# Fitting a Minibinder to an Rrf2 Family Regulator

A protein surface that mixes charged and nonpolar groups poses two problems at once: its charges need partners or continued access to water, while its hydrophobic groups need close-fitting cover. The target here, an Rrf2 family transcriptional regulator from Actinomycetota, offered such a surface to a helical minibinder of 66 residues.

Target sequence: MAGSTNTQFAVAVHVLTYLAGVTDAHAVSSDELSKSANVNPVYVRRVLGPLRRAGLVRSRSGVNGGWELAVDARQITLEQVWRPLQGTQPVLGLHGPDPTCATGRNVQKALTALDRTVADAVATSLKRFTVHDILDGQPEAAQSIPMTDG

Starting binder sequence: QSEANREAKREFDRLLDRLLATDPDAEDEFLERRFAAAEENGLLFSRNNWEPQLAFLERFLAERAQ

Modelled complex:
């Protein structure tokens, strides 16, 4: 499935983490991000659009232009990254069965309810992690991150 | 040609960066159309074939100017 939300999410996390690692506050070009993420540079721009609309990144124009975080990496949960990319799309990939088919109606109803539960579980899980946690390399233990406040 | 490809990439980046700076919603629309076209007619992104990418962007910009 071209442009799947799982692929976009992984690239978005990579891009945001890369931006979070920039210590001199310079803007990063799409070309540099694409090389780091090992993806097509046009695909990086496509991933950046939803993040910009969500207020997580901003672009600068000009010779030293590029992309930068708009929010501190400690304040960006992975759920905040996931949500703009997911939009209204179901996590389970629900199809549209024939509404005159009883089995189809039952399947659609069941999977719609299950999708809500799965989406809630994904969101709950992702809220425990920040872009800063990814930069630090401890996503597995986000609830017990040993860092002091900061 | 290698030089023509590099020139096409530079022009593509210039036009798209300018669009992002002046009308970011239009850039979003271009990217959606570009990926839809890739799925529909098998148009593939290539690191070494920027002339078709530029042509697609130029067509998009020309259509918006109407």
């Amino acid at each position: 499935m071209a442009g799947s939300t799982n692929t976009q999410f992984a690239v978005a996390v990579h891009v945001l983490t890369y931006l979070a690692g920039v210590t001199d506050a310079h803007a990063v070009s799409s070309d540099e991000l694409s090389k780091s993420a090992n993806v097509n540079p046009v695909y990086v721009r496509r991933v950046l659009g939803p993040l910009r609309r969500a207020g997580l990144v901003r672009s600068r124009s000009g010779v030293n232009g590029g992309w930068e975080l708009a929010v501190d990496a400690r304040q960006i949960t992975l759920e905040q990254v996931w949500r703009p990319l997911q939009g209204t799309q179901p996590v389970l990939g629900l199809h549209g069965p024939d509404p005159t088919c009883a089995t189809g109606r039952n399947v659609q109803k069941a999977l719609t309810a299950l999708d809500r539960t799965v989406a809630d579980a994904v969101a709950t899980s992702l809220k425990r992690f920040t872009v800063h946690d990814i930069l630090d390399g401890q996503p597995e233990a986000a609830q017990s991150i040993p860092m002091t406040d900061g | 040609q290698s030089e023509a490809n590099r020139e096409a990439k530079r022009e593509f980046d210039r036009l798209l960066d300018r669009l992002l700076a002046t009308d970011p919603d239009a850039e979003d629309e271009f990217l959606e159309r570009r990926f839809a076209a890739a799925e529909e007619n098998g148009l593939l992104f290539s690191r070494n074939n920027w002339e078709p990418q530029l042509a697609f962007l130029e067509r998009f910009l020309a259509e918006r100017a109407q």

All structures and binding effects below were computed, and experiments might show something different. Each trial made substitutions in the reference, meaning the best binder so far, and was compared with it. Substitutions were carried forward only when the variant became the new reference.

## Trial 1: Gln1Met, Glu3Pro, Leu16Met and Pro52Ala

The combination of Gln1Met, Glu3Pro, Leu16Met and Pro52Ala came out behind in the prediction. The changes spanned the binder's amino terminus, helix 1 and helix 3. Neither this variant nor the starting design could be placed reliably on the target, so contacts could not explain the difference.

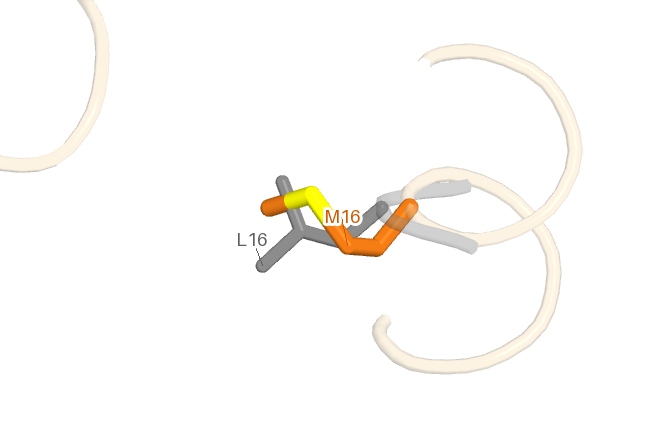
Leu16Met, with the old binder laid onto the new pose, the old side chain gray and the new one orange; target residues, blue in other close-ups, are too distant to appear. Only one of the repeated predictions is pictured each time, with dashes for its possible hydrogen bonds; a bond that most other predictions lack is treated as absent in the text.

## Trial 2: Ala38Lys

Ala38Lys was favored by the calculation and gave the new reference. The binder now adopted a defined position, although Lys38, in helix 2, made no persistent contact with the target. The benefit was presumably indirect.

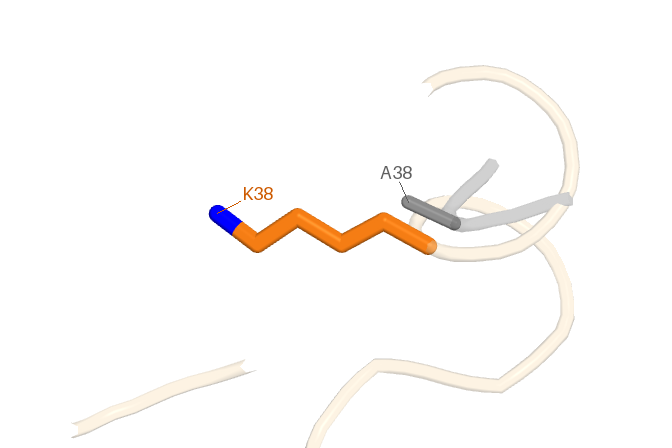
Ala38Lys, with no target residue near enough to draw.

## Trial 3: Asn41Gln

With Asn41Gln, predicted affinity fell sharply. The binder's loop residue Asn41 had no lasting target contact, yet one extra methylene group left the binding position uncertain. Asparagine adopts turn conformations more readily than glutamine, so it may have helped shape the loop.

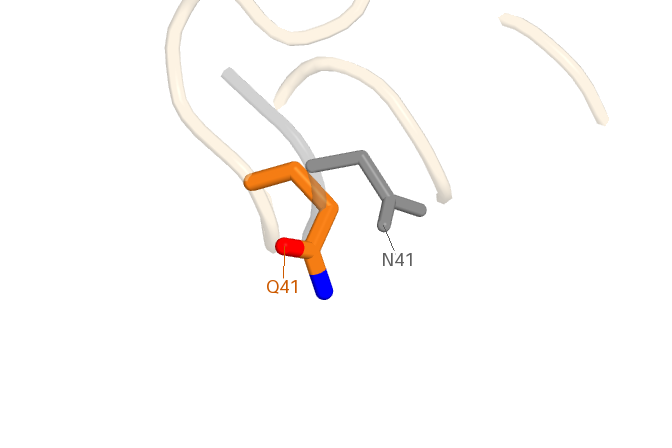
Asn41Gln, with the variant laid onto the earlier pose and no target residue within drawing range.

## Trial 4: Phe12Trp and Asp25Ser

Together, Phe12Trp and Asp25Ser were predicted to be strongly deleterious. Phe12 in helix 1 had rested against target Val42, while Asp25 in helix 2 had only grazed target Arg52. The variant had no reliable placement. The larger indole may have crowded the valine, but the two substitutions were not separated.

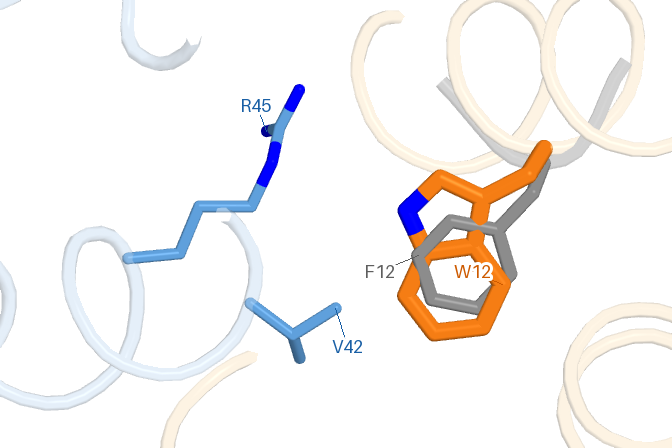
Phe12Trp, with the variant laid onto the earlier pose beside target Val42 and Arg45.

## Trial 5: Leu16Met and Pro52Ala

Leu16Met and Pro52Ala made predicted binding much weaker. Leu16 had lain against target Arg45, whereas Pro52 had no regular partner on the target. The complex became poorly defined, perhaps through altered packing at the arginine or loss of proline's backbone restraint in helix 3.

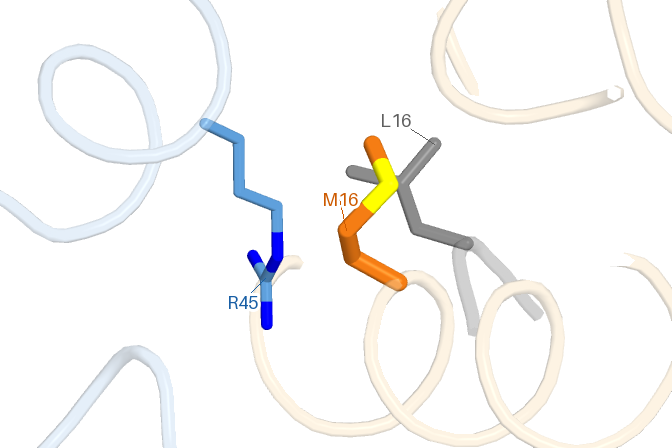
Leu16Met beside target Arg45.

## Trial 6: Arg34Phe and Gln53Tyr

Predicted affinity rose with Arg34Phe and Gln53Tyr, and both entered the reference. In helix 2, Phe34 took over the arginine's contact with target Val42. In helix 3, a faint contact between Gln53 and that valine gave way to an equally faint one between Tyr53 and target Asn40. An uncharged ring plausibly suited the valine better than arginine had, although either substitution could have supplied the gain.

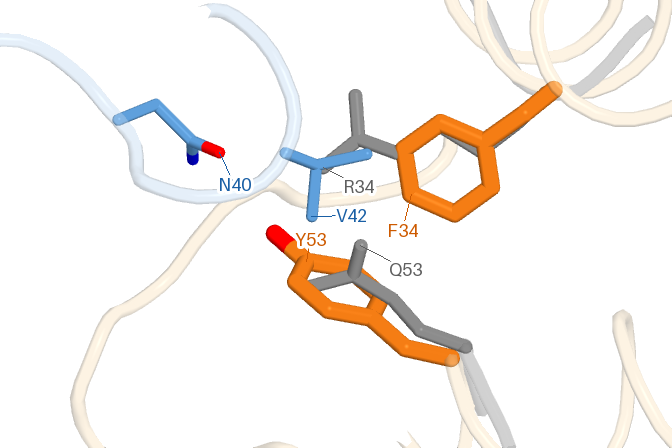
Arg34Phe and Gln53Tyr with target Asn40 and Val42.

## Trial 7: Leu20Thr, Pro24Gln, Phe35Arg and Tyr53Thr

The set Leu20Thr, Pro24Gln, Phe35Arg and Tyr53Thr came out far behind in the prediction. Leu20 had covered target Ser59 and Trp67, Pro24 had met target Arg52, and Phe35 had nestled against target Val42, Tyr43 and Arg46. Tyr53 had only brushed target Asn40. No dependable arrangement remained, probably because much nonpolar surface was removed while a positive charge was introduced near target Arg46.

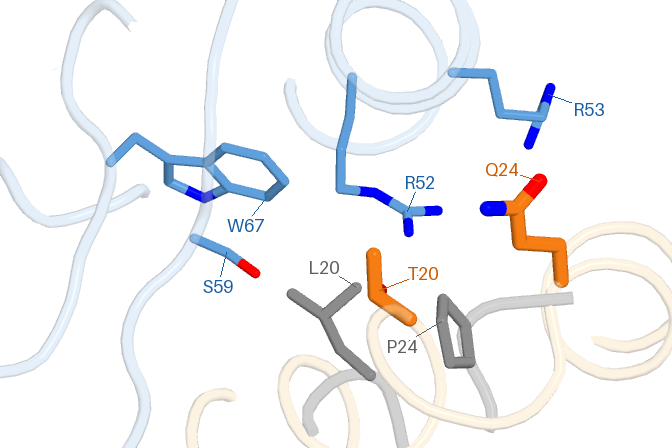
Leu20Thr and Pro24Gln with target Arg52, Arg53, Ser59 and Trp67.

## Trial 8: Lys9Arg

Lys9Arg was disfavored by the calculation. Either side chain formed a salt bridge from helix 1 to target Asp31, so the contacts did not account for the loss. Lysine's compact ammonium group may have fitted better than the broad guanidinium.

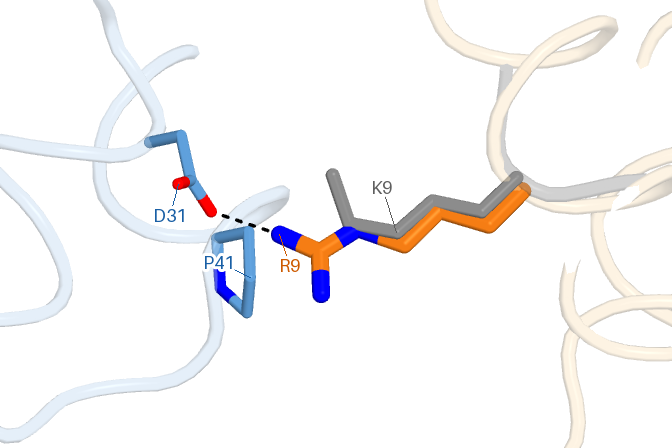
Lys9Arg with target Asp31 and Pro41.

## Trial 9: Glu40Lys

Glu40Lys was predicted to be neutral and was not kept. Neither side chain at this helix 2 position engaged the target consistently, which may explain why even a charge reversal was tolerated.

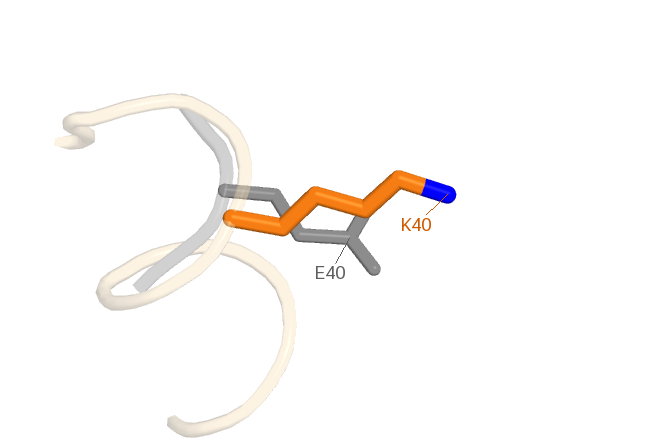
Glu40Lys, with no target residue close enough to show.

## Trial 10: Asp28Glu

Asp28Glu left predicted affinity about the same, and the reference stood. The longer side chain in helix 2 preserved the salt bridges to target Arg52 and Arg53 and added packing against target Gly49 and Arg53. Elsewhere, binder Asp25 gained a bridge to target Arg52, while binder Glu27 lost its bridge to target Arg45. These changes may have offset one another.

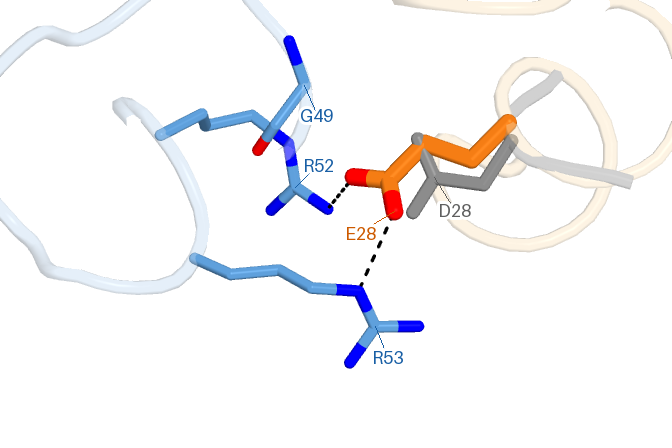
Asp28Glu with target Gly49, Arg52 and Arg53.

## Trial 11: Glu27Val, Asp28Glu, Phe34Gln and Phe35Trp

Combining Glu27Val, Asp28Glu, Phe34Gln and Phe35Trp caused predicted affinity to fall steeply, and the binder's position became uncertain. In the reference, Glu27 had paired with target Arg45, Asp28 with target Arg52 and Arg53, and both phenylalanines had covered target Val42. Since Asp28Glu alone was neutral, the other changes were likelier causes, perhaps through disturbed packing around the valine.

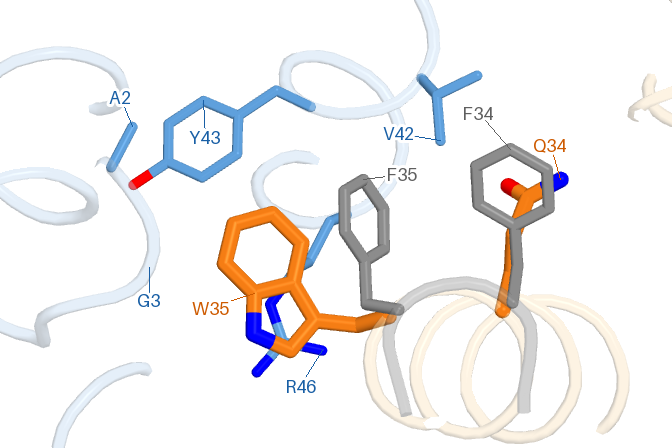
Phe35Trp and Phe34Gln with target residues including Val42, Tyr43 and Arg46.

## Trial 12: Phe34Trp

With Phe34Trp, predicted binding was weaker. Tryptophan maintained the contact with target Val42, and binder Phe45 newly leaned against target Pro41. The contacts thus revealed no defect, although the bulkier ring may have fitted less comfortably.

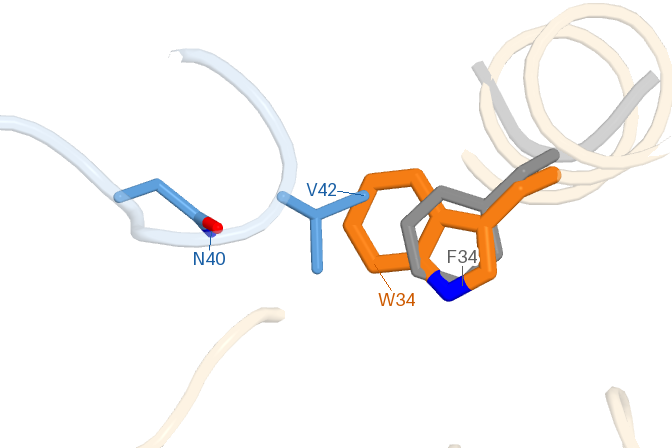
Phe34Trp with target Asn40 and Val42.

## Trial 13: Arg47Val

Arg47Val came out about level in the prediction and was not adopted. Neither residue at this binder loop position held a stable target contact, and simply removing the positive charge appeared to achieve little.

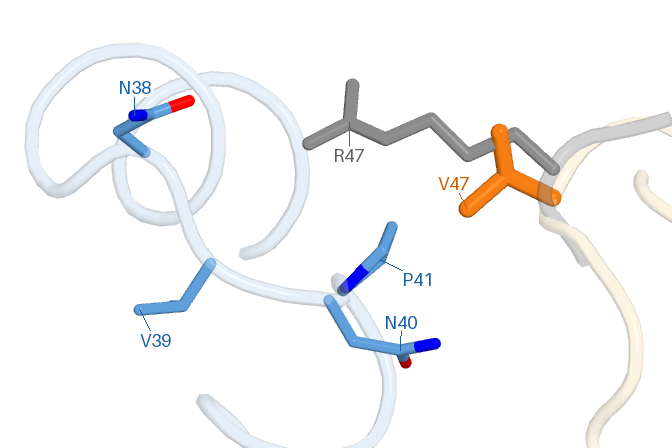
Arg47Val with target Asn38, Val39, Asn40 and Pro41.

## Trial 14: Asp13Trp, Leu16Gln, Asp28His and Phe45Asn

Asp13Trp, Leu16Gln, Asp28His and Phe45Asn were jointly predicted to be deleterious. Asp13 in helix 1 had bridged to target Arg45 while lying near the like charge of target Asp31. Trp13 instead lay across target Pro41, Val42 and Arg45. Gln16 scarcely reached target Arg45, His28 exchanged the aspartate's salt bridges for a glancing contact with target Arg53, and Asn45 lost a marginal contact with target Asn40.

Binder Leu31 and Tyr53 gained contacts, while Leu20 parted from target Ser59. The new packing may have been insufficient to repay the lost charge pairing.

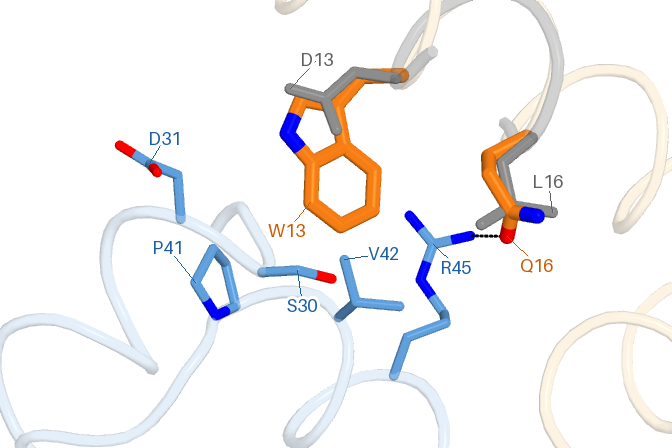
Asp13Trp and Leu16Gln with target Ser30, Asp31, Pro41, Val42 and Arg45.

## Trial 15: Lys9Met

Lys9Met was strongly disfavored by the calculation. Methionine still reached target Asp31 but could not form lysine's salt bridge. Together with the smaller penalty for arginine, this suggested that positive charge mattered most here, with side-chain shape also contributing.

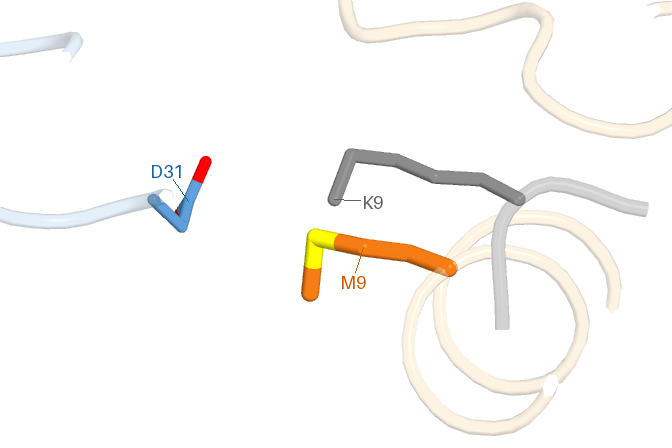
Lys9Met beside target Asp31.

## Trial 16: Asp13Trp, Asp28Tyr, Leu31Tyr and Arg47Leu

With Asp13Trp, Asp28Tyr, Leu31Tyr and Arg47Leu, predicted affinity fell. Trp13 again traded a salt bridge for packing, and Tyr28 gave up the bridges to target Arg52 and Arg53, merely skimming target Arg46. Position 31 moved from target Arg45 to target Val42 and Arg46, while Leu47 remained unengaged.

The whole binder shifted: Glu27 switched from target Arg45 to Arg53, Tyr53 engaged target Asn40 and Val42, and Leu20 left target Ser59 and Trp67. Aromatic rings again seemed poor replacements for the aspartates, although neither replacement was tested alone.

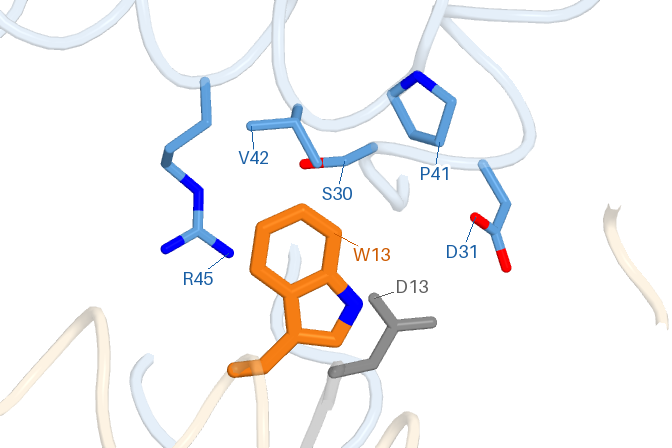
Asp13Trp with target Ser30, Asp31, Pro41, Val42 and Arg45.

## Trial 17: Leu16Met, Ser46Pro, Arg47Asp and Asn48Asp

The variant carrying Leu16Met, Ser46Pro, Arg47Asp and Asn48Asp came out ahead in the prediction and became the reference. Met16 rested against target Arg45 as leucine had. Among the previously unengaged loop positions, only Asp47 found a partner, hydrogen bonding to target Asn40. Binder Tyr53 also gained a hydrogen bond to that asparagine and settled against target Val42.

A stiffer, more acidic loop may have aligned these groups, but no substitution could be credited individually. Leu16Met had also appeared in two disfavored variants, both containing Pro52Ala, so its own effect remained unresolved.

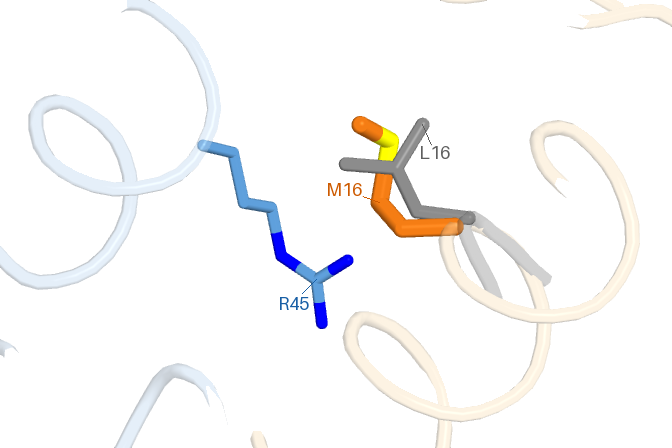
Leu16Met with target Arg45.

## Trial 18: Phe12His

Phe12His made predicted binding far weaker. Phenylalanine had covered target Val42, and with the smaller, polar imidazole the binder could no longer be placed with confidence. This position probably needed a hydrophobic ring, and the earlier tryptophan variant tentatively suggested a size limit as well.

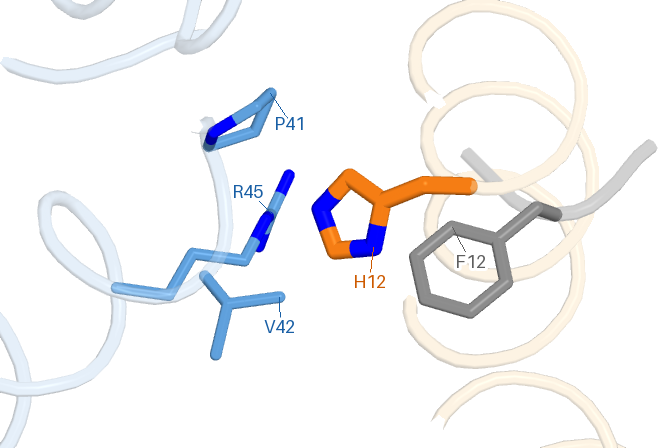
Phe12His with target Pro41, Val42 and Arg45.

## Trial 19: Glu27Ser

Glu27Ser was predicted to be beneficial and joined the reference. The salt bridge from helix 2 to target Arg45 disappeared, and serine made no sustained contact in its place. However, binder Leu31 now lay against target Arg46, and binder Glu32 formed a salt bridge to that same arginine. Releasing one ion pair may have let the helix settle more favorably.

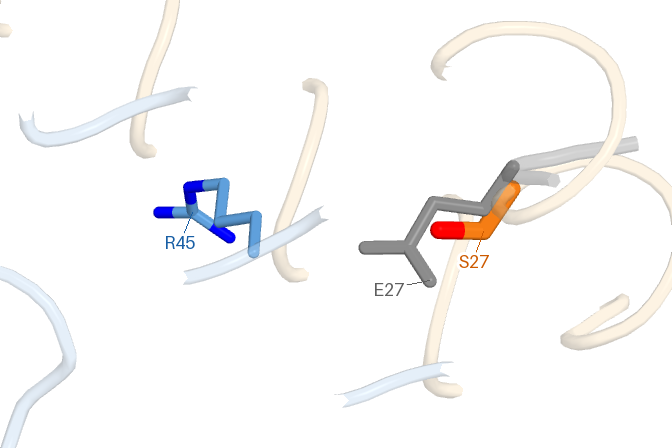
Glu27Ser beside target Arg45.

## What the predictions favor

The best design came from Trial 19 and finished far ahead of the start in the prediction, with a confidently modelled interface. It carried Leu16Met, Glu27Ser, Arg34Phe, Ala38Lys, Ser46Pro, Arg47Asp, Asn48Asp and Gln53Tyr.

Final binder sequence: QSEANREAKREFDRLMDRLLATDPDASDEFLERFFAAKEENGLLFPDDNWEPYLAFLERFLAERAQ

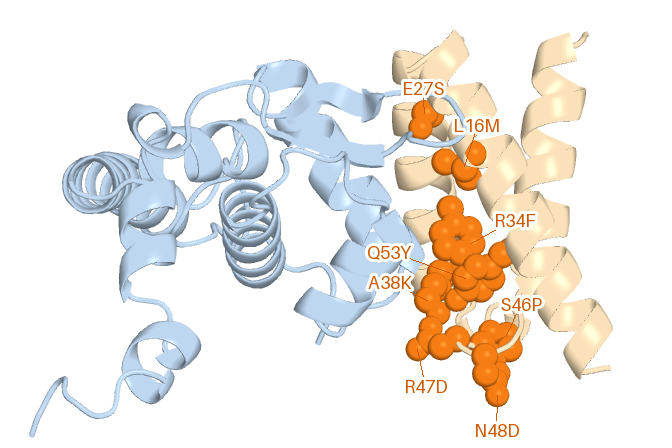
The final complex, with the target pale blue, the binder pale orange and side chains that differ from the start as orange spheres.

The predictions favored an aromatic cluster around target Val42, supplied by binder Phe12, Phe34, Phe35, Trp50 and Tyr53. Nonpolar side chains extended this cover: Met16 and Leu31 against target Arg45, Leu20 against target Ser59 and Trp67, and Pro24 against target Arg52.

Around this core, they favored complementary polar groups. Binder Lys9 paired with target Asp31, Asp13 and Asp17 with target Arg45, Glu32 with target Arg46, and Asp28 with target Arg52 and Arg53, where glutamate served about equally well. Binder Asp47 and Tyr53 hydrogen bonded to target Asn40. Not every salt bridge was worth keeping, since serine was preferred to glutamate at binder position 27.

The calculations argued against replacing binder Lys9, putting histidine at position 12, enlarging Phe34 or lengthening the loop residue Asn41. Less directly, the combined substitutions argued against exchanging the arginine-facing Asp13 and Asp28 for rings, or making the binder's nonpolar contact surface more polar.